# Designing a minibinder for a bacterial DUF4365 protein

How does a helical binder grip a surface made largely of loops and strands? Such a site mixes hydrophobic side chains, which favor burial, with backbone groups, which need hydrogen-bond partners once water is displaced. That is the problem posed by our target, a bacterial DUF4365 domain-containing protein.

Target sequence: MQLTRQIGEHLVAAELGRRGYLAAPFAGNVPMFDLLAADARGYSIPVQVKAINGGSWQFSADKFLEIVTENGTQEVRGRITLLNPELVCIFVVLKGLGRDEFYIFQLRDLQDHCELVYKPRGPGSKNPTSFHCAVSPKEFERFRDNWDLLERAFEAMQSTGSPLLWD

Our 67-residue starting binder: SQRREFEKYLRDFEREIRKARRKLRENAAAGVSPGSPSTLQLTAEIRVLSNLAAMTRRLLAAGELSD

Co-folded model of the target and the binder:
Amino acid sequence: MQLTRQIGEHLVAAELGRRGYLAAPFAGNVPMFDLLAADARGYSIPVQVKAINGGSWQFSADKFLEIVTENGTQEVRGRITLLNPELVCIFVVLKGLGRDEFYIFQLRDLQDHCELVYKPRGPGSKNPTSFHCAVSPKEFERFRDNWDLLERAFEAMQSTGSPLLWD
Amino acid sequence: SQRREFEKYLRDFEREIRKARRKLRENAAAGVSPGSPSTLQLTAEIRVLSNLAAMTRRLLAAGELSD
Repeated sequence: MQLTRQIGEHLVAAELGRRGYLAAPFAGNVPMFDLLAADARGYSIPVQVKAINGGSWQFSADKFLEIVTENGTQEVRGRITLLNPELVCIFVVLKGLGRDEFYIFQLRDLQDHCELVYKPRGPGSKNPTSFHCAVSPKEFERFRDNWDLLERAFEAMQSTGSPLLWD
Repeated sequence: SQRREFEKYLRDFEREIRKARRKLRENAAAGVSPGSPSTLQLTAEIRVLSNLAAMTRRLLAAGELSD
């Protein structure tokens, strides 16, 4: 897991570089993102990365949904307010050099998926406190190679940000 | 509660901004160029973290977060 995550972050940074963006891992300790990306004008955005070798990307539904547990039964009461619903996410499937796949979307897209597919634990559940949820590359095929999202995210920053140049 | 969670996020962002500003001062004291990759990265970190802190402050002020 730790090596997979590290490889994913480096692959994303390399792919961003090939596309003309500067990218660096964020070394600090906050829960929201993994990389900083900057465009040629110097605008910067945060990026969240996840990587898998196979199967699906895993995440916790309680990050996206308000879930209450009563009498061993979960009930979804609504959506969690996201701090940054426009956060760019780049999820990676590691398939080997030259064959890696990238899926680009916003955090709100993951929340929408979670709300659609999450099944709250019912009576008699063996794991009533589990918030496990997942998304497969197939489910997110529409986001494969959606690099135009990144350009739009930087354009959205243009009106409010100071240029940061990485030469 | 979500309000308390966002208050924690704000403290985390502000802590990381202070750390990044300290490292910028260390760069300046060591004679590192303002255009160096290290200095540019720290400036970008502060900008991104400041935007996140501002988003968090607006959400806390709006009163829409659960207690």

All structures and binding outcomes here are computational estimates, and none has been measured.

The binder's first helix lies against the target loops around Val30 and Leu83. Its second crosses target Phe26, Phe33, Leu36 and the strand from Ser44 to Pro46. Substitutions are always in the binder, and we compare each candidate with the template, the best design so far.

## Ala44Leu/Val48Gln

With Ala44Leu/Val48Gln, predicted affinity falls steeply. Val48 sits in the second helix against target Phe33, Leu36 and Ser44 through Pro46, while Ala44 grazes the same patch. The candidate has no reliable pose, but a buried polar amide or a crowding leucine could be responsible.

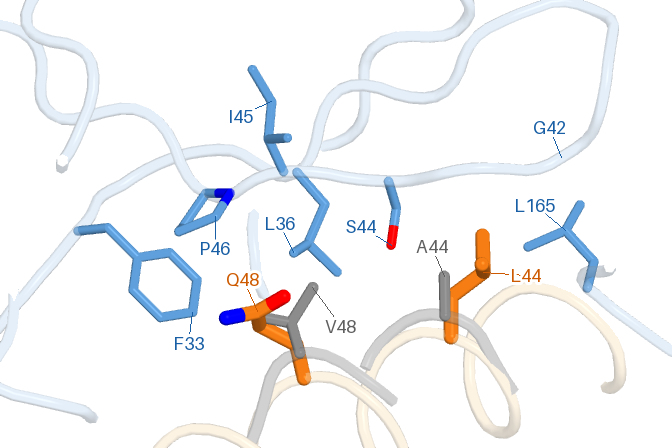
Val48Gln and Ala44Leu near target Phe33, Leu36 and Pro46, with old side chains gray, new ones orange and target residues blue. Only one of the repeated predictions is pictured each time, with dashes for its possible hydrogen bonds; the description keeps to bonds found in a majority of the models.

## Phe13Pro/Glu16Leu

Phe13Pro/Glu16Leu is predicted to be severely damaging. In the first helix, Phe13 covers target Val30, Met32 and Leu83, and Glu16 hydrogen-bonds to the backbone of target Asn29. No dependable pose emerges. Proline may disrupt the helix, and leucine's side chain cannot make that bond.

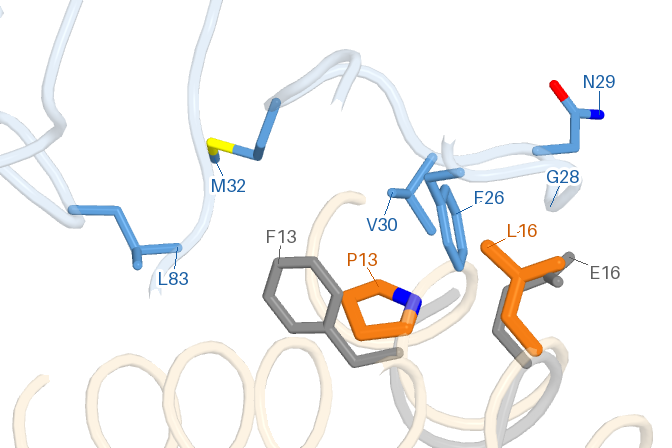
Glu16Leu and Phe13Pro, overlaid on the template's pose, near target Asn29, Val30 and Met32.

## Gln2Arg/Gln41Lys

For Gln2Arg/Gln41Lys, predicted affinity rises. Arg2 keeps the hydrogen bond to target Thr81's backbone and adds packing against target Ile80. Lys41, like glutamine, rests on target Ala24 and bonds to target Pro25's backbone. Both are long donors suited to exposed carbonyls, though we cannot divide the credit. This becomes the template.

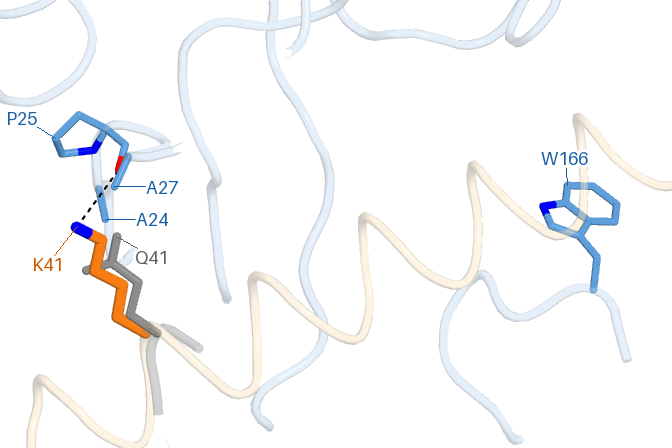
Gln41Lys beside target Ala24 and Pro25.

## Glu16His/Val48Trp

Glu16His/Val48Trp lowers predicted affinity. His16 bonds to target Asn29's backbone, and Trp48 to that of target Ser44, but the indole gives up valine's packing on target Phe33 and Leu36. The pose shifts, separating binder Phe6 from target Leu83. Tryptophan may simply be too large.

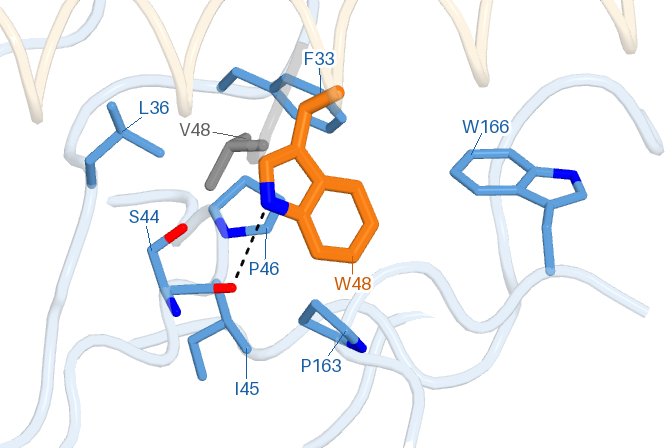
Val48Trp among target Phe33, Leu36, Ser44 and Pro46.

## Phe6Asn/Tyr9Phe/Val48Thr

Phe6Asn/Tyr9Phe/Val48Thr is predicted to be damaging. In the first helix, Asn6 and Phe9 both lose their predecessors' packing on target Leu83. Thr48 hydrogen-bonds to target Ser44 but lets go of target Phe33 and Ile45. Binder Arg2 trades its backbone bond for a salt bridge with target Glu66. The new polar contacts apparently cannot repay the lost burial.

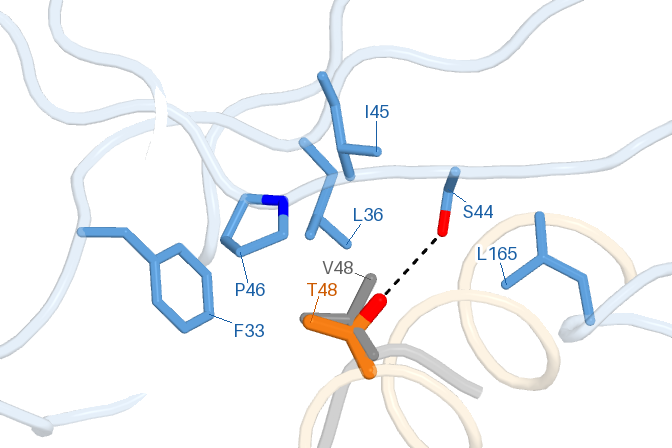
Val48Thr near target Leu36, Ser44 and Pro46.

## Arg2Gln/Arg58Lys

Predicted affinity falls with Arg2Gln/Arg58Lys. Gln2 still bonds to target Thr81's backbone but loses target Ile80. Neither side chain at binder position 58 makes a lasting contact, so the lost packing is the likelier cause.

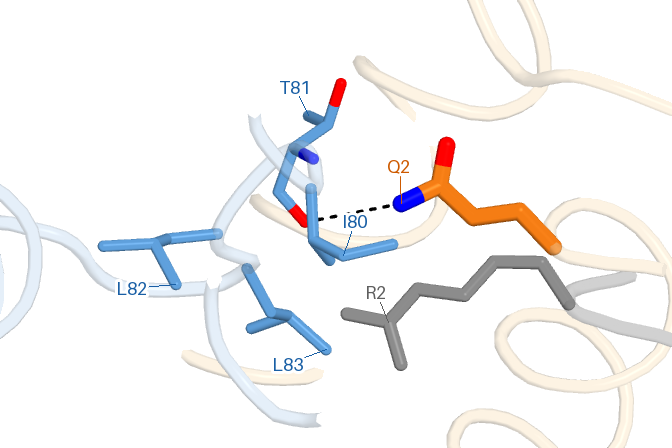
Arg2Gln beside target Ile80 and Thr81.

## Phe13Leu/Arg47Leu

Phe13Leu/Arg47Leu brings a large drop in predicted affinity, with no trustworthy pose. Arg47, in the second helix, only brushes target Pro163. Suspicion therefore falls on Phe13, since leucine may be too small to span target Val30, Met32 and Leu83, but neither change is isolated.

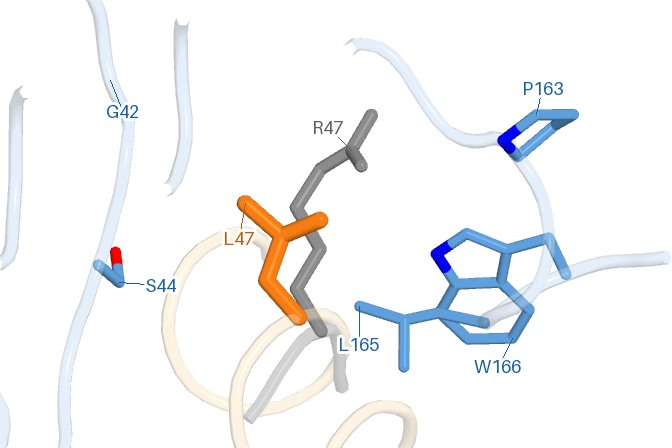
Arg47Leu near target Gly42, Ser44 and Pro163.

## Arg47Gln/Asn51Arg

Arg47Gln/Asn51Arg is predicted to be advantageous. Both original residues merely skim target Pro163. Now Gln47 bonds to the backbones of target Gly42 and Ser44, while Arg51, one turn along, bonds to that Ser44 backbone and lies against target Met157. The pair seems to satisfy the strand's exposed polar groups, and we carry both forward.

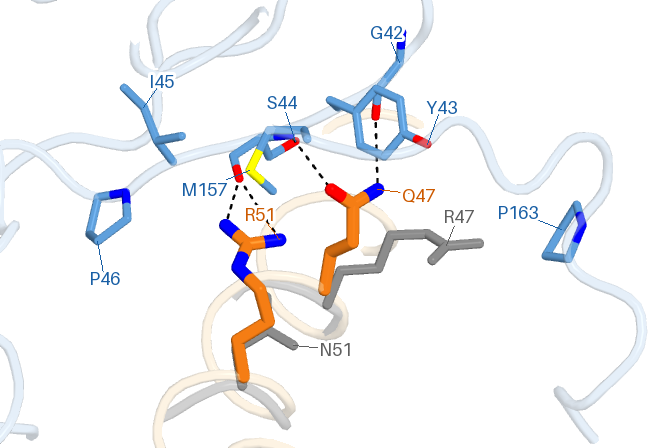
Arg47Gln and Asn51Arg near target Gly42, Ser44 and Met157.

## Phe13Trp/Gln47Glu

Under Phe13Trp/Gln47Glu, predicted affinity falls sharply, and the pose is unresolved. Tryptophan may overfill phenylalanine's place against target Val30 and Leu83. Glutamate, unlike Gln47, cannot donate hydrogen bonds to the target strand's carbonyls. Either could explain the loss.

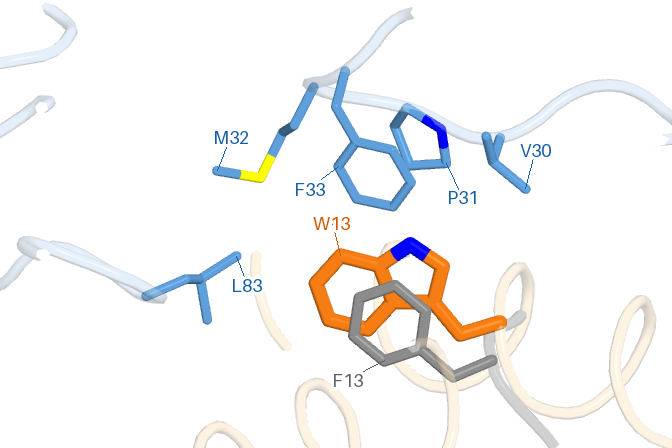
Phe13Trp near target Val30, Met32 and Leu83.

## Glu16Phe/Lys41Glu

Glu16Phe/Lys41Glu is predicted to be tolerated, with little net change. Phe16 extends the packing from target Gly28 to Asn29 and Val30. Glu41 stays on target Ala24 but loses the bond to Pro25's backbone. Gain and loss may cancel, and the template stands.

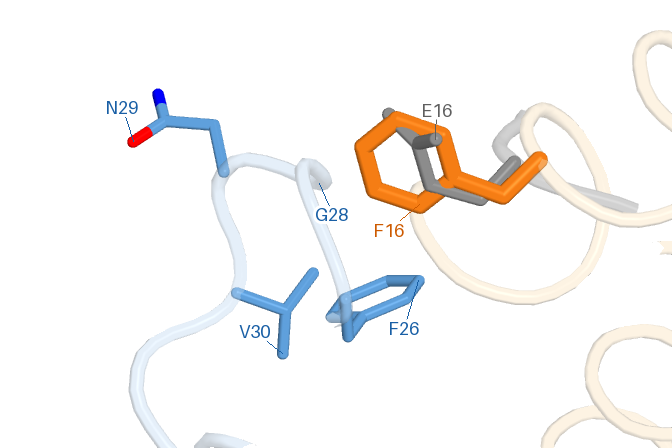
Glu16Phe beside target Gly28, Asn29 and Val30.

## Leu42Ala/Thr56Ala/Leu59His

Leu42Ala/Thr56Ala/Leu59His raises predicted affinity. All three lie in the second helix. Position 42 has no stable contact before or after, Ala56 largely withdraws from target Leu83, and His59 packs there as leucine did. Binder Tyr9 also loses target Pro31 and Leu83. The contacts do not explain the gain, but all three enter the template.

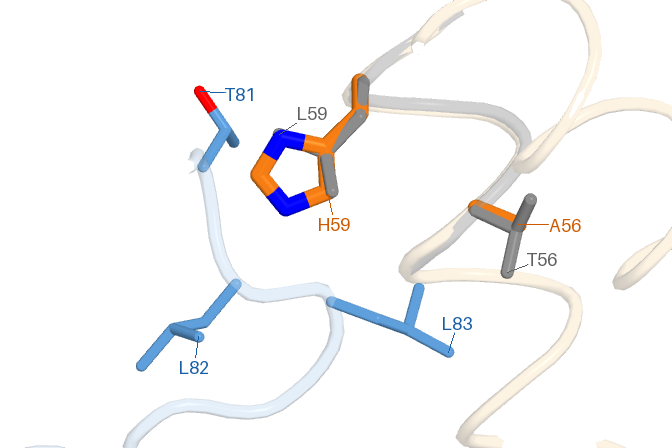
Leu59His and Thr56Ala near target Thr81 and Leu83.

## Tyr9Trp/Ser66Pro

Predicted affinity holds about level with Tyr9Trp/Ser66Pro. The larger ring keeps target Met32 and also reaches Leu83, while binder position 66, in the tail, remains unengaged. The extra contact brings no evident benefit, so we keep the template.

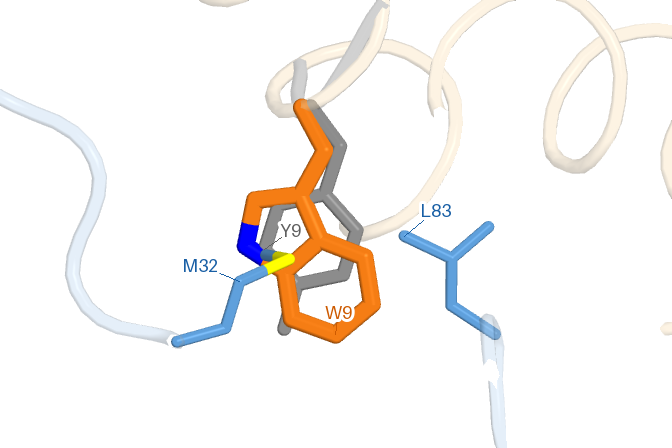
Tyr9Trp between target Met32 and Leu83.

## Arg2Phe/Tyr9Trp/Val48Tyr

Arg2Phe/Tyr9Trp/Val48Tyr is predicted to be very damaging and yields no credible pose. Trp9 was just tolerated, which points to the other two. Phe2 has no side-chain donor for target Thr81, and Tyr48 may crowd the patch around target Leu36.

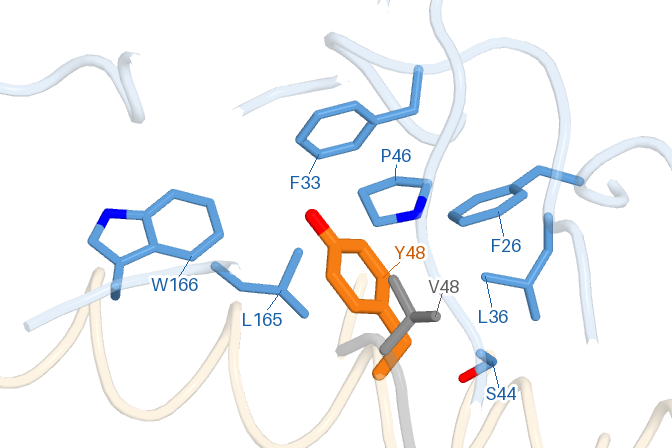
Val48Tyr near target Phe33, Leu36 and Pro46.

## Arg2Gln/Val32Ser/Met55Gln

Arg2Gln/Val32Ser/Met55Gln leaves predicted affinity essentially unchanged. Gln2 retains target Ile80 this time but loses the backbone bond. Gln55 exchanges methionine's packing on target Leu83 and Asn84 for a hydrogen bond to target Glu86, and binder loop position 32 stays clear of the interface. Arginine's advantage thus seems to depend on context. The template remains.

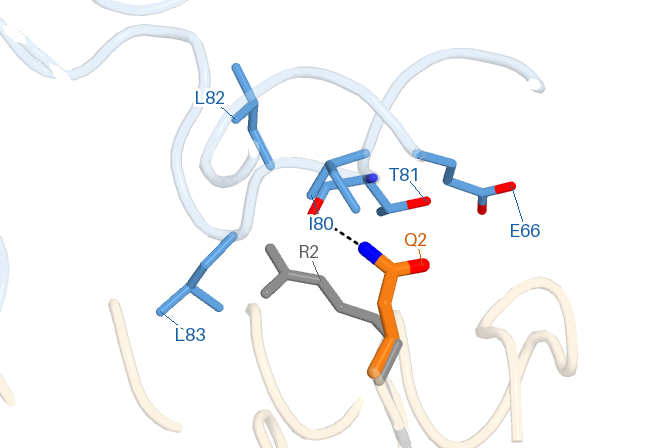
Arg2Gln near target Ile80 and Thr81.

## Arg2Tyr/Leu65Phe

With Arg2Tyr/Leu65Phe, predicted affinity falls. Tyr2 keeps target Ile80 but loses the bond to Thr81's backbone, and Phe65, in the binder's tail, abandons leucine's packing on that same threonine. Releasing both holds probably loosens this end of the interface.

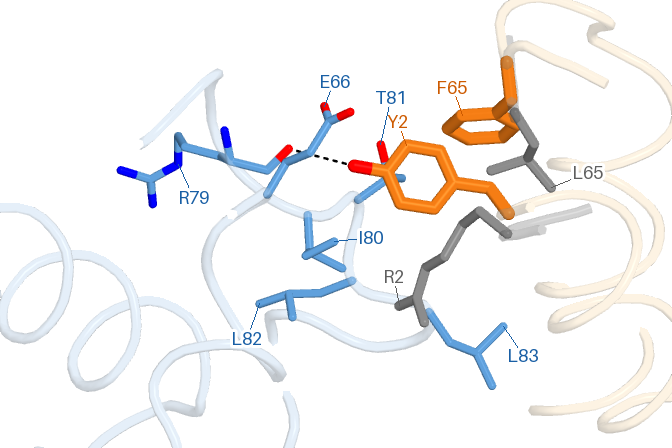
Arg2Tyr and Leu65Phe around target Ile80 and Thr81.

## Val48Met/Arg51Met/Met55Val

Val48Met/Arg51Met/Met55Val cuts predicted affinity heavily. Met48 swaps target Phe33 for Phe26, Met51 loses the Ser44 backbone bond and Met157 packing on the target, and Val55 moves from target Leu83 and Asn84 to Leu82. Binder Gln47 also loses its bond to target Gly42. Weakened hydrogen bonding along the strand plausibly contributes.

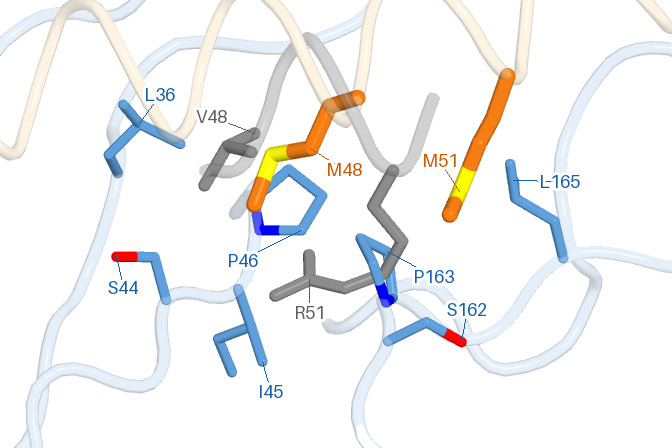
Val48Met and Arg51Met near target Leu36, Ser44 and Pro46.

## Phe6Glu/Tyr9Val

Phe6Glu/Tyr9Val is predicted to be strongly damaging. Glu6 leaves target Thr81 and Leu83, and Val9 falls short of target Met32. Binder Phe13, Arg2 and Leu65 lose contacts too, suggesting that the two rings help seat their neighbors.

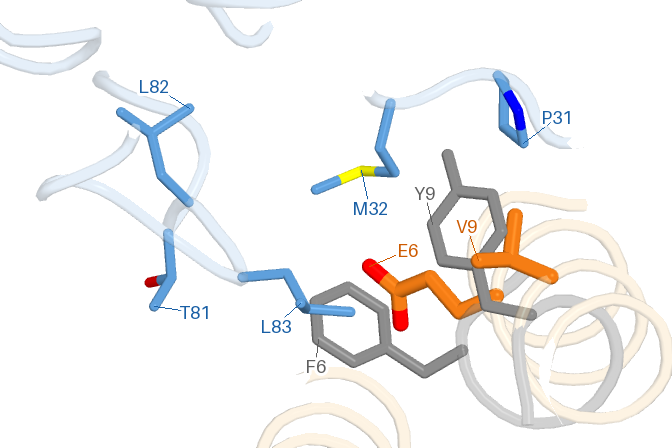
Tyr9Val and Phe6Glu near target Met32, Thr81 and Leu83.

## Tyr9Trp/Leu49Ala

Tyr9Trp/Leu49Ala is predicted to be tolerated, without a clear gain. Trp9 again adds target Leu83, while Ala49, in the second helix, loses leucine's contact with target Phe26. Binder Glu16 also releases target Gly28 and Asn29. These contacts may be secondary, or offset by tryptophan, and the template is unchanged.

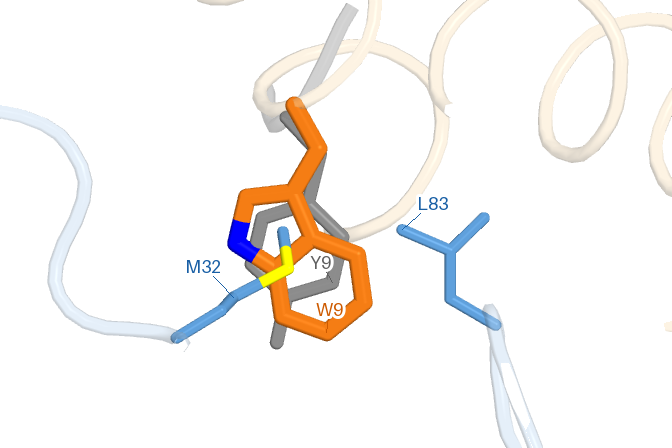
Tyr9Trp against target Met32 and Leu83.

## What this target wants

The best design combines Gln2Arg/Gln41Lys, Arg47Gln/Asn51Arg and Leu42Ala/Thr56Ala/Leu59His. Its modelled interface is confident, and its predicted binding is far better than at the start.

Final sequence: SRRREFEKYLRDFEREIRKARRKLRENAAAGVSPGSPSTLKATAEIQVLSRLAAMARRHLAAGELSD

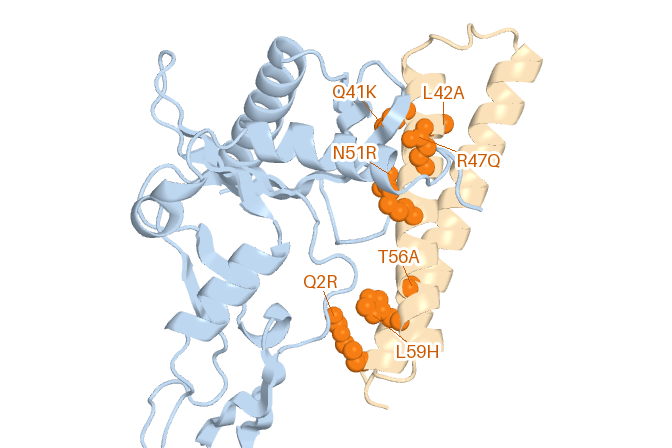
The final complex, with the target pale blue, the binder pale orange and side chains that differ from the start as orange spheres.

Because substitutions came in groups, preferences at single positions are inferences. The predictions favor a hydrophobic core: binder Phe6, Phe13 and tyrosine or tryptophan at 9 over the target loops bearing Met32 and Leu83, and compact Val48 against target Phe33, Leu36 and Pro46. Every candidate that replaces Phe13 or Val48 is predicted to bind less well.

Around that core, they favor hydrogen-bond donors that reach the target's backbone: binder Gln47 and Arg51 at target Gly42 and Ser44 and, less decisively, binder Arg2 at target Thr81 and binder Lys41 at target Pro25. Binder positions 16, 49 and 55 appear more forgiving.

The predictions argue against stripping the first helix of its aromatic rings, putting bulky or polar groups at 48, and removing the donors at 47 and 51.